# Side-chain swaps in a minibinder against HisH

The target is imidazole glycerol phosphate synthase subunit HisH: MRVGICDYGVGNLRSVERALRACGADPVISDDPERLAGCDGVVLPGVGAFAVAAGALRERGMDAMIREMVARGRPLLGVCLGFQLLFDESDEGEGGAGLALLPGQVRRIDPSRGKVPQIGWNRLAMTRSSTLLDGVADGEYMYFVHAYAVTPGQRTDVVATTDYGGELVAVVEHDNVHGAQFHPEKSGSAGLRVYANFAARCAAAVRA

The starting binder is: MDEEAERLWMELMIVAEDEEDMEAYFRSLSEEQLKKLLDYVEADPDGKHIQVPNAKFSLEFIRKVLKKVMEEKFIKEN

The predicted pose of the binder on its target:
Amino acid sequence: MRVGICDYGVGNLRSVERALRACGADPVISDDPERLAGCDGVVLPGVGAFAVAAGALRERGMDAMIREMVARGRPLLGVCLGFQLLFDESDEGEGGAGLALLPGQVRRIDPSRGKVPQIGWNRLAMTRSSTLLDGVADGEYMYFVHAYAVTPGQRTDVVATTDYGGELVAVVEHDNVHGAQFHPEKSGSAGLRVYANFAARCAAAVRA
Amino acid sequence: MDEEAERLWMELMIVAEDEEDMEAYFRSLSEEQLKKLLDYVEADPDGKHIQVPNAKFSLEFIRKVLKKVMEEKFIKEN
């Protein structure tokens, strides 16, 4: 299965590519929305400022491509900043609109919870079963790097949380839209399993 | 607090697996970005606010590499 990786001017794409290839997928890094639209599913990665990233997606036509692929039933996985971009908006910096694929807002982590940003290994607490986390144990450690977190508008979208001086949303899944606040490509064998599950979802969606 | 410096720090924590990766990351940044990152790291001399979760790198080591790259970059521009 071919899994697209959105290149809209962000770093860390090669680590995601290596992780997907290790899982037996055929990763395609591209800045061309037509090439990505030909893939069986798409990963939206990202680091950096929310509003800059959202603008870069729009300028390249990737926002429209992502919406079209989701409407056709192709799986989408947003990772870290890409996870946050799935939601309605963020107040980071000047603020900005996301893709609005899932209801919710992105807000800075309250410093009363702990050091901000959260940087390090933290445990998942499963809230319901999901295809993305199949074979990932409750309590598994993942690598988090973020200063902003999601307040979901629909709690049923939440699949896993992490405890960082209180609950933070870690994983969402609604139909073919998936998101992880952590970096699965940096999270060891459990993180690779997340990418393997996503790739399997892409293969299944093509056959359906 | 400088949000750009914080984002650069977070990006470092994602991309750097070793010293070579760290140097390459710093060299990719503009002089202005390097100065902001240095200010960010120097504002927390005891490491009370900045997280360095990887046992491979101490905050002191990261400062040393950052200052090394800035010195080399400044010399080449003169």
């Amino acid at each position: 299965m071919r899994v697209g990786i959105c290149d809209y001017g962000v770093g860390n794409l090669r680590s995601v590519e290596r992780a997907l290839r290790a899982c037996g997928a055929d990763p395609v890094i591209s800045d061309d929305p037509e090439r990505l639209a030909g893939c069986d599913g798409v990963v939206l990665p990202g680091v950096g400022a929310f509003a800059v990233a959202a603008g870069a997606l729009r300028e390249r036509g990737m926002d429209a491509m992502i919406r079209e692929m989701v409407a056709r039933g192709r799986p989408l996985l947003g990772v870290c900043l890409g996870f946050q971009l799935l939601f309605d908006e963020s107040d980071e910096g000047e603020g900005g609109a996301g893709l609005a694929l899932l209801p919710g807002q992105v807000r800075r982590i309250d410093p009363s919870r702990g050091k901000v940003p959260q940087i390090g290994w933290n445990r998942l607490a499963m809230t319901r079963s999901s295809t993305l986390l199949d074979g990932v144990a409750d309590g598994e450690y993942m690598y988090f790097v973020h200063a902003y977190a999601v307040t979901p508008g629909q709690r049923t979208d939440v699949v896993a949380t992490t405890d960082y001086g209180g609950e933070l949303v870690a994983v969402v899944e609604h139909d073919n839209v998936h998101g992880a606040q952590f970096h699965p490509e940096k999270s060891g064998s459990a993180g690779l399993r997340v990418y393997a599950n996503f790739a399997a979802r892409c293969a299944a969606a093509v056959r359906a | 607090m400088d949000e750009e410096a914080e984002r650069l720090w977070m990006e470092l924590m994602i991309v750097a697996e070793d010293e070579e990766d760290m140097e390459a990351y710093f060299r990719s940044l503009s002089e202005e970005q390097l100065k902001k990152l240095l200010d960010y790291v120097e504002a927390d001399p005891d490491g009370k606010h900045i997280q360095v979760p990887n046992a491979k790198f101490s905050l002191e080591f990261i400062r040393k590499v950052l200052k090394k790259v800035m010195e080399e970059k400044f010399i080449k521009e003169n």

All structures and binding effects here come from computation, and none is a laboratory measurement.

1. Trp9Phe/Gln51Val is predicted to be helpful. In the binder's first helix, Trp9 only grazes target Ile119, whereas the smaller Phe9 settles against it. In the binder's loop, Val51 keeps contact with target Lys115 but gives up Ile119 and the hydrogen bonds to Tyr164 and the Pro117 backbone. Better ring packing may outweigh those losses, though the pair cannot be separated. This variant becomes the running best.

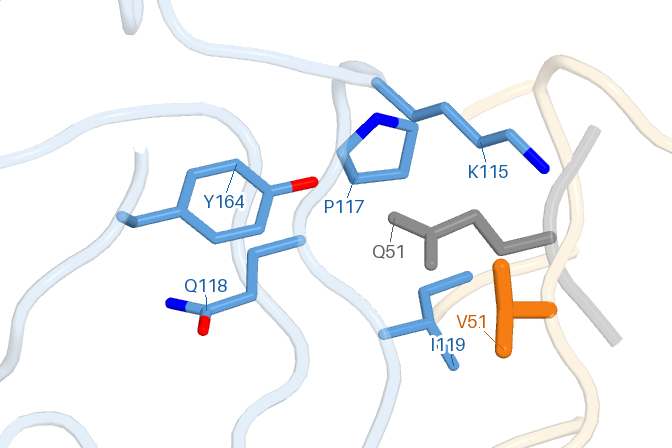
Gln51Val, with the old side chain gray, the new one orange, and target residues including Lys115, Pro117, Ile119 and Tyr164 blue. Only one of the repeated predictions is pictured each time, with dashes for its possible hydrogen bonds; the discussion ignores those that don't recur across predictions.

2. With Glu6Leu/Met13Phe, predicted affinity is much lower, and the running best stands. Binder Glu6 normally forms a salt bridge with target Arg108, while binder Met13 lies against target Ile119. Leucine cannot pair with a charge, and a rigid ring may not fit where methionine does, but the variant has no reliable bound structure to check either idea against.

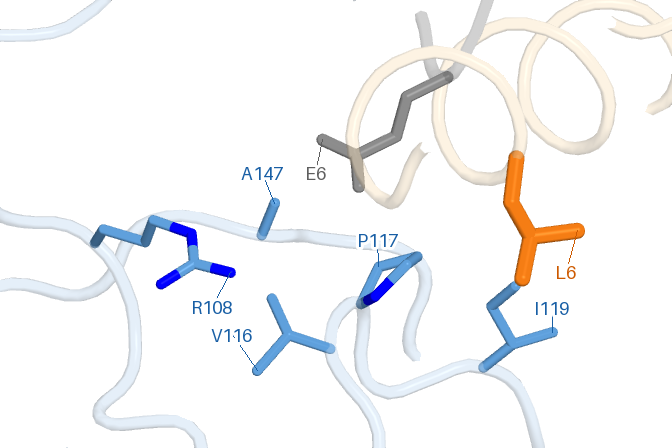
Glu6Leu beside target Arg108 and Pro117.

3. Ile14Val/Ile50Tyr raises predicted affinity. Though shorter, binder Val14 retains isoleucine's contacts with target Asn12, Val47, Val145 and His183, along with a backbone hydrogen bond to Lys186. Binder Ile50 only brushes target Lys115, while Tyr50 rests on target Ile119, so added nonpolar contact is a plausible contributor. Both swaps carry forward.

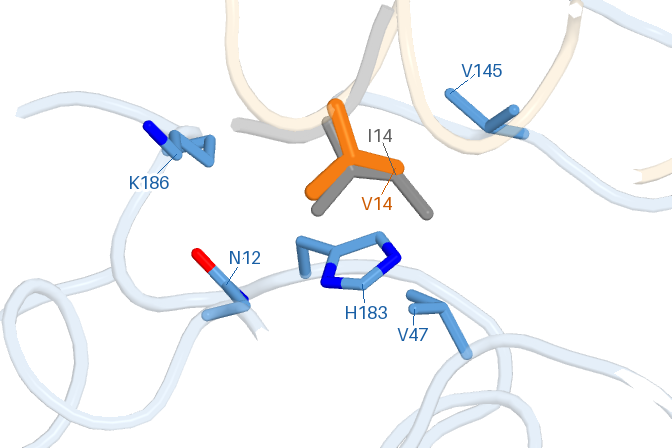
Ile14Val among target Asn12, Val47, Val145, His183 and Lys186.

4. Glu6Met/Met10Trp/Glu11Thr/Pro53Met is predicted to be very harmful. In the running best, binder Met10 nestles among target Pro117, Val145, His146 and Ala147, where tryptophan may be too bulky. The charge that pairs with target Arg108 also goes. The variant cannot be placed on the target with confidence, and no single swap can be blamed.

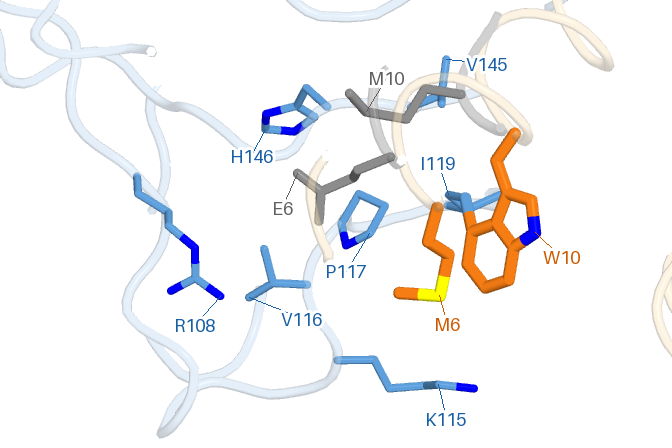
Met10Trp and Glu6Met near target Arg108, Pro117, Val145 and His146.

5. For Val52Phe/Pro53Asn, predicted affinity is far lower. Binder Val52 leans on target Tyr143, which the larger Phe52 hardly reaches. Binder Asn53 keeps proline's contacts with target Tyr143 and Lys186 and adds a hydrogen bond to the latter's backbone, but loses Trp121. The new bond seems a poor trade for compact packing and proline's rigidity.

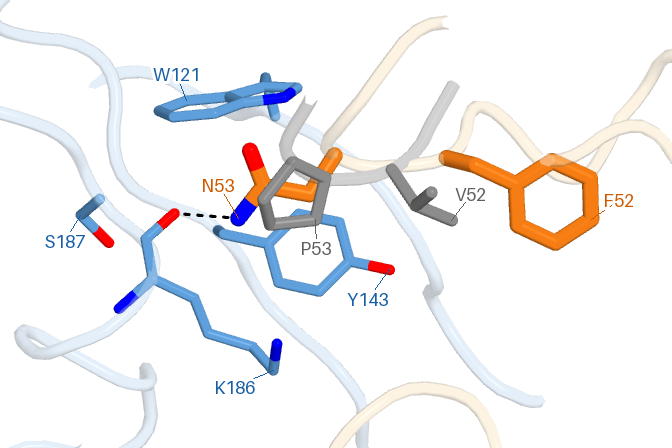
Pro53Asn and Val52Phe with target Trp121, Tyr143 and Lys186.

6. Glu17Asp/Glu31Lys/Val51Gln/Phe61Leu gives higher predicted affinity. Binder Asp17 keeps the salt bridge to target Lys186, adding another to Arg18 and a hydrogen bond to Ser15. Binder Val51 by now rests on target Trp121; the restored glutamine also touches target Gly120 and uses its backbone to hydrogen-bond with Tyr143 and the Ile119 backbone. These contacts differ from its original ones, suggesting that a residue's value depends on its neighbors. Binder positions 31 and 61 make no lasting target contact. All four swaps enter the running best.

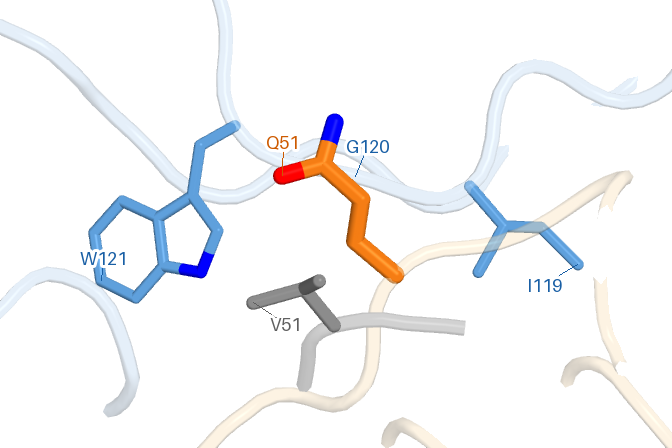
Val51Gln alongside target Ile119, Gly120 and Trp121.

7. Ala16Val/Tyr50Leu is predicted to be harmful. The backbone hydrogen bond from binder Ala16 to target Lys186 disappears, as does the neighboring Asp17's salt bridge to target Arg18. Binder Leu50 still meets target Ile119. A branched valine may disturb its loop, although losing the tyrosine ring could also matter.

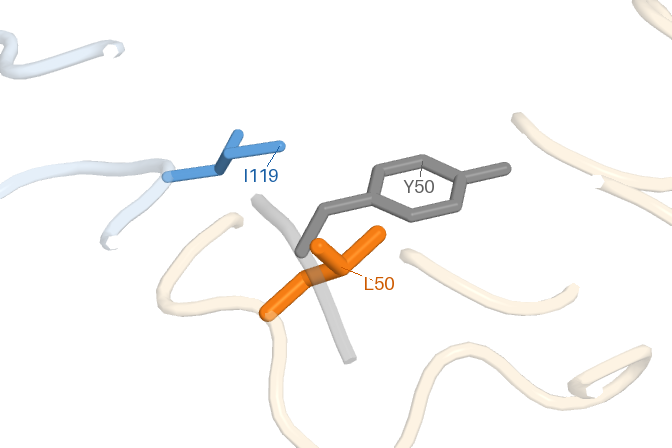
Tyr50Leu next to target Ile119.

8. Predicted affinity is lower with Met10Gln/Asp21His. Binder Gln10 stays against target Pro117, Val145 and His146 and hydrogen-bonds to the Ala147 backbone, but loses methionine's packing with Ile119 and Ala147. In the binder's second helix, His21 forfeits aspartate's salt bridge to target Arg14. Either that loss or placing an amide in nonpolar surroundings could account for the decline.

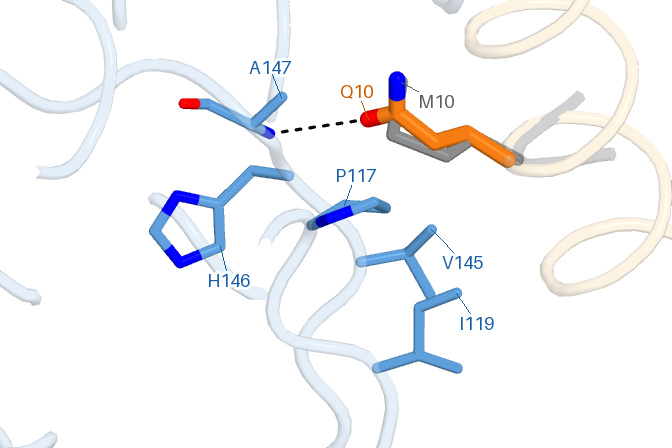
Met10Gln among target Pro117, Ile119, Val145, His146 and Ala147.

9. Glu6Val/Asp17Glu lowers predicted affinity. Binder Glu17 reaches the same target partners as aspartate: Ser15, Arg18 and Lys186. Binder Val6 still touches target Pro117 but cannot pair with Arg108, making that missing salt bridge the likelier cause.

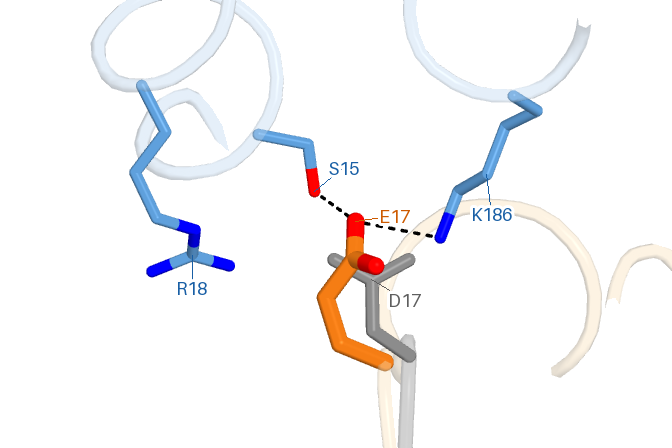
Asp17Glu with target Ser15, Arg18 and Lys186.

10. Met10Glu/Asp17Phe is predicted to be strongly harmful. Binder Glu10 holds on to only Pro117 and Val145 of methionine's target partners. Binder Phe17 lies against target Ser15 and Lys186 without aspartate's hydrogen bond or salt bridges. The chemistry appears mismatched at both sites, with a charge in a largely nonpolar pocket and a nonpolar ring among charges.

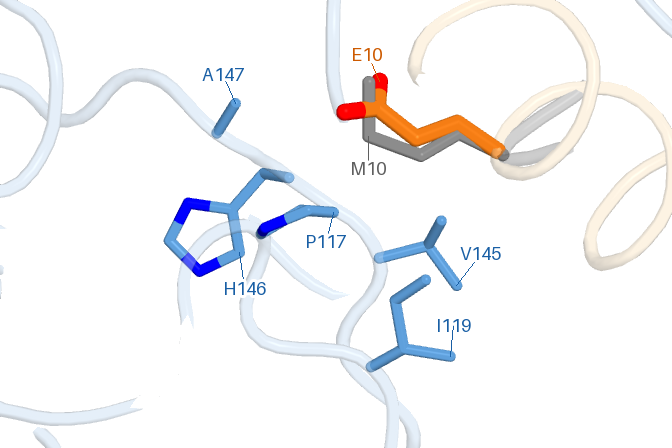
Met10Glu near target Pro117, Ile119, Val145, His146 and Ala147.

11. Val14Glu/Val15Leu leaves predicted affinity much lower. Binder Glu14 keeps valine's contacts with target Val47, Val145 and His183, but a carboxylate probably pays heavily to shed its water there. Binder Leu15 touches target Asn12 while losing Gly11, and binder Asp17 parts from target Arg18. Keeping the same neighbors, as position 14 does, need not mean keeping the same energy.

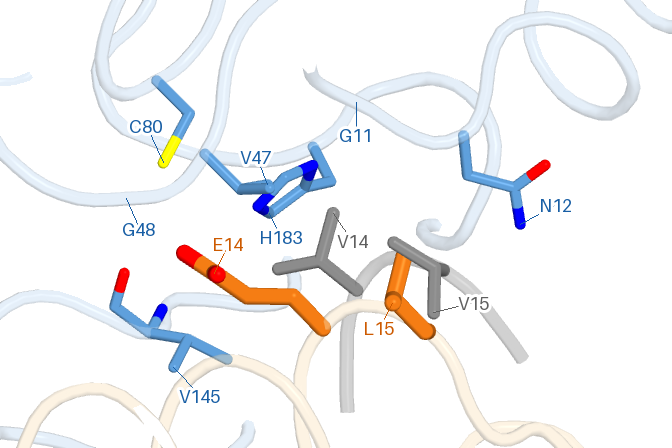
Val14Glu and Val15Leu beside target Gly11, Asn12, Val47, Val145 and His183.

12. The Val14Leu/His49Tyr variant has far lower predicted affinity. Binder Leu14 leaves target Val47 and Val145, sitting against Asn12, His183 and Lys186, and the whole binder shifts. Binder Tyr49 only skims target Lys115, where histidine makes steady contact. Leucine branches farther from the backbone than valine or isoleucine, so its shape may suit the site less well.

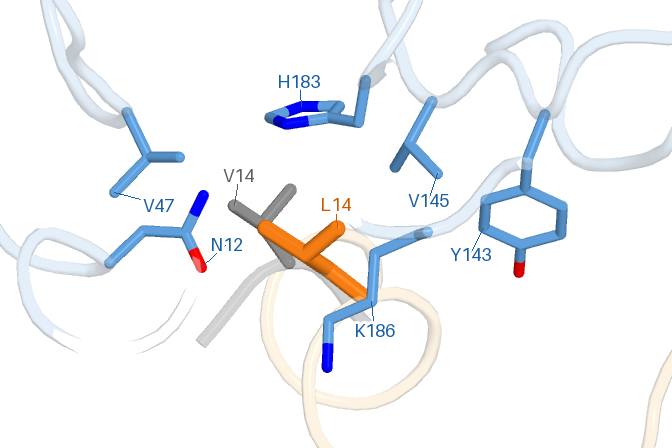
Val14Leu among target Asn12, Val47, Val145, His183 and Lys186.

13. Phe9Tyr/Pro53Leu is predicted to be very harmful. Binder Tyr9 preserves the contact with target Ile119, but binder Leu53 loses proline's hold on target Tyr143 and Lys186 and scarcely reaches Gly120. The binder moves, and its salt bridge to target Arg18 breaks. The contacts point toward the proline swap without proving it responsible.

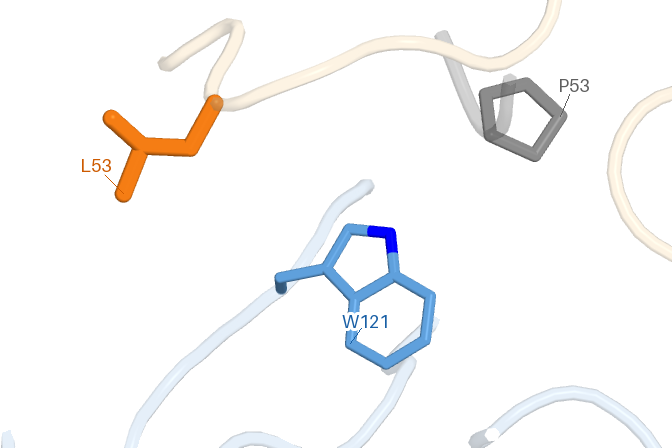
Pro53Leu near target Trp121, with the old binder overlaid on the new pose.

14. With Glu6Lys/Met10Glu/Val14Glu/Val15Leu, predicted affinity drops sharply. No dependable bound arrangement emerges, so only the old contacts offer guidance. Binder Lys6 would face the like charge of target Arg108, while binder Glu10 and Glu14 would replace the nonpolar side chains covering target Val145.

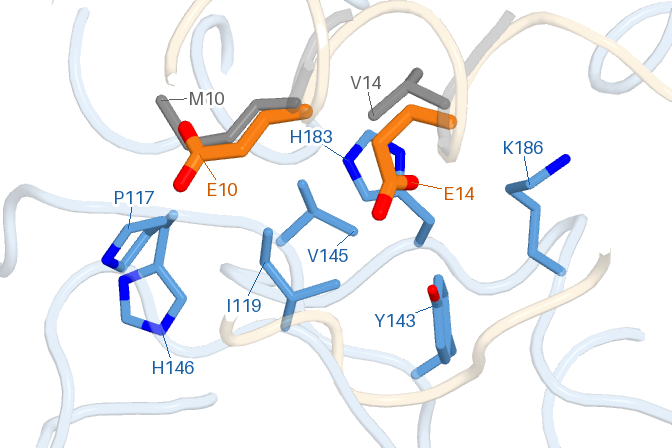
Val14Glu and Met10Glu near target Pro117, Val145 and His183, with the variant overlaid on the earlier design's pose.

15. Val14Leu/Leu38Ile/His49Leu/Tyr50Asn is predicted to be highly harmful. Binder Leu14 again misses target Val47. In the binder's loop, Leu49 and Asn50 let go of target Lys115 and Ile119, respectively, while binder position 38 has no steady target contact before or after. Weaker packing in both helix and loop probably adds up.

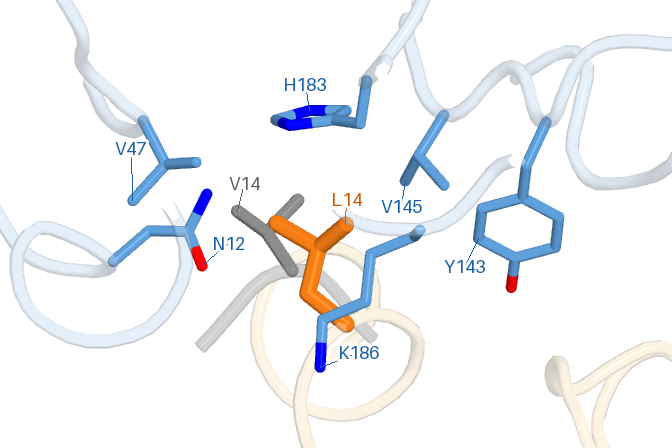
Val14Leu with target Val47, Val145, His183 and Lys186.

16. Predicted affinity is much lower for Val14Asp/Asp17Phe. Binder Asp14 gains hydrogen bonds to target Asn12 and His183, but loses Val145 and sits near the negatively charged Glu185. Binder Phe17 again lacks the salt bridges to target Arg18 and Lys186. The added hydrogen bonds apparently cannot offset repulsion and lost charge pairing.

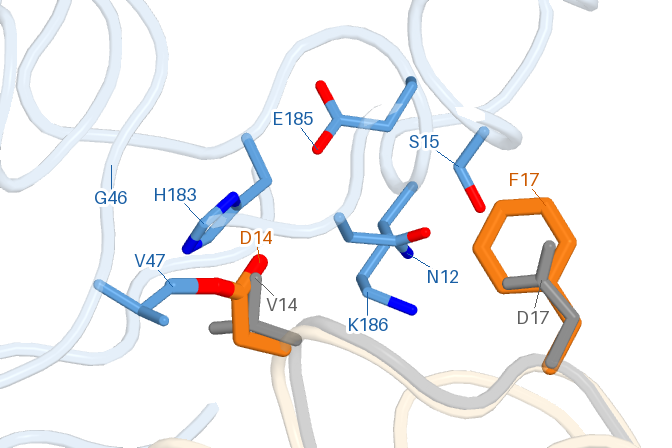
Val14Asp and Asp17Phe near target Asn12, Ser15, His183, Glu185 and Lys186.

17. Glu6Pro/Ala16Val/Val52Leu/Pro53Ala is predicted to be harmful. Binder Pro6 drops the salt bridge to target Arg108 and may strain the helix, and binder Val16 loses the backbone bond to target Lys186. Binder position 52 stays at the margin of the interface. Binder Ala53 preserves proline's packing with target Tyr143 and Lys186, hinting that a small nonpolar replacement is less disruptive there.

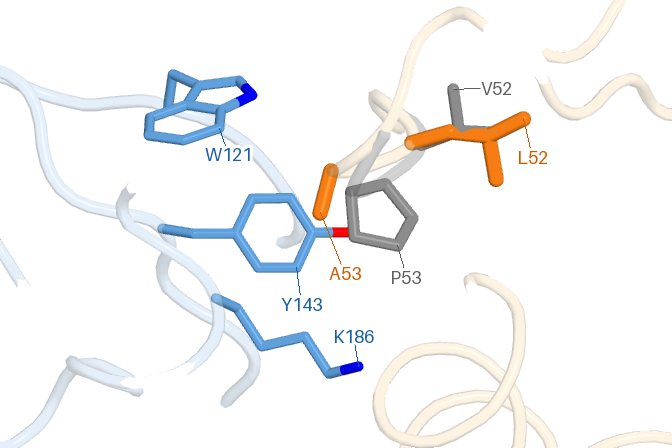
Pro53Ala and Val52Leu beside target Trp121, Tyr143 and Lys186.

18. Asp17Phe/His49Leu/Lys56Pro/Glu71Met gives far lower predicted affinity. Binder Phe17 sacrifices aspartate's polar bonds, binder Leu49 nearly loses target Lys115, and binder Gln51 no longer pairs with the target's Ile119 backbone. A new contact between binder Pro56 and target Tyr143 seems too little compensation. Binder position 71 makes no lasting target contact in either form.

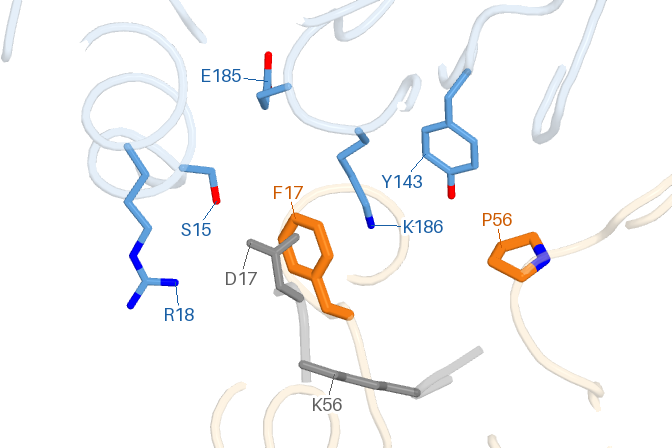
Asp17Phe and Lys56Pro with target Ser15, Arg18, Tyr143 and Lys186.

The best design overall is variant 6, with much higher predicted affinity than the start and a confidently modelled interface. It carries Trp9Phe/Ile14Val/Glu17Asp/Glu31Lys/Ile50Tyr/Phe61Leu, with position 51 back at glutamine.

Its sequence is: MDEEAERLFMELMVVADDEEDMEAYFRSLSKEQLKKLLDYVEADPDGKHYQVPNAKFSLELIRKVLKKVMEEKFIKEN

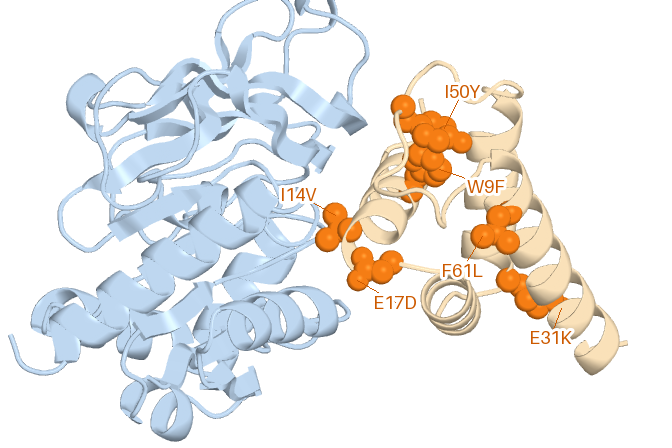
The final complex, with the target pale blue, the binder pale orange, and side chains that differ from the start as orange spheres.

Against HisH, the predictions favor a binder helix with a nonpolar face: flexible Met10 between target Pro117 and Val145, compact, beta-branched Val14 against target Val47 and His183, and Phe9 on target Ile119. Acidic binder residues flank this face, with Glu6 meeting target Arg108, Asp17 meeting target Arg18 and Lys186, and Asp21 meeting target Arg14. A small Ala16 in the binder goes with a backbone bond to target Lys186.

In the binder's later loop, they favor His49 on target Lys115, aromatic Tyr50 on target Ile119, Gln51 paired with the target backbone, and compact Pro53 on target Tyr143. They disfavor variants with polar or very bulky residues at binder position 10, acids or leucine at 14, phenylalanine at 17, larger side chains at 53, or no acid at 6. Because every variant combines swaps, each of these preferences remains an inference from the contacts and the recurring patterns.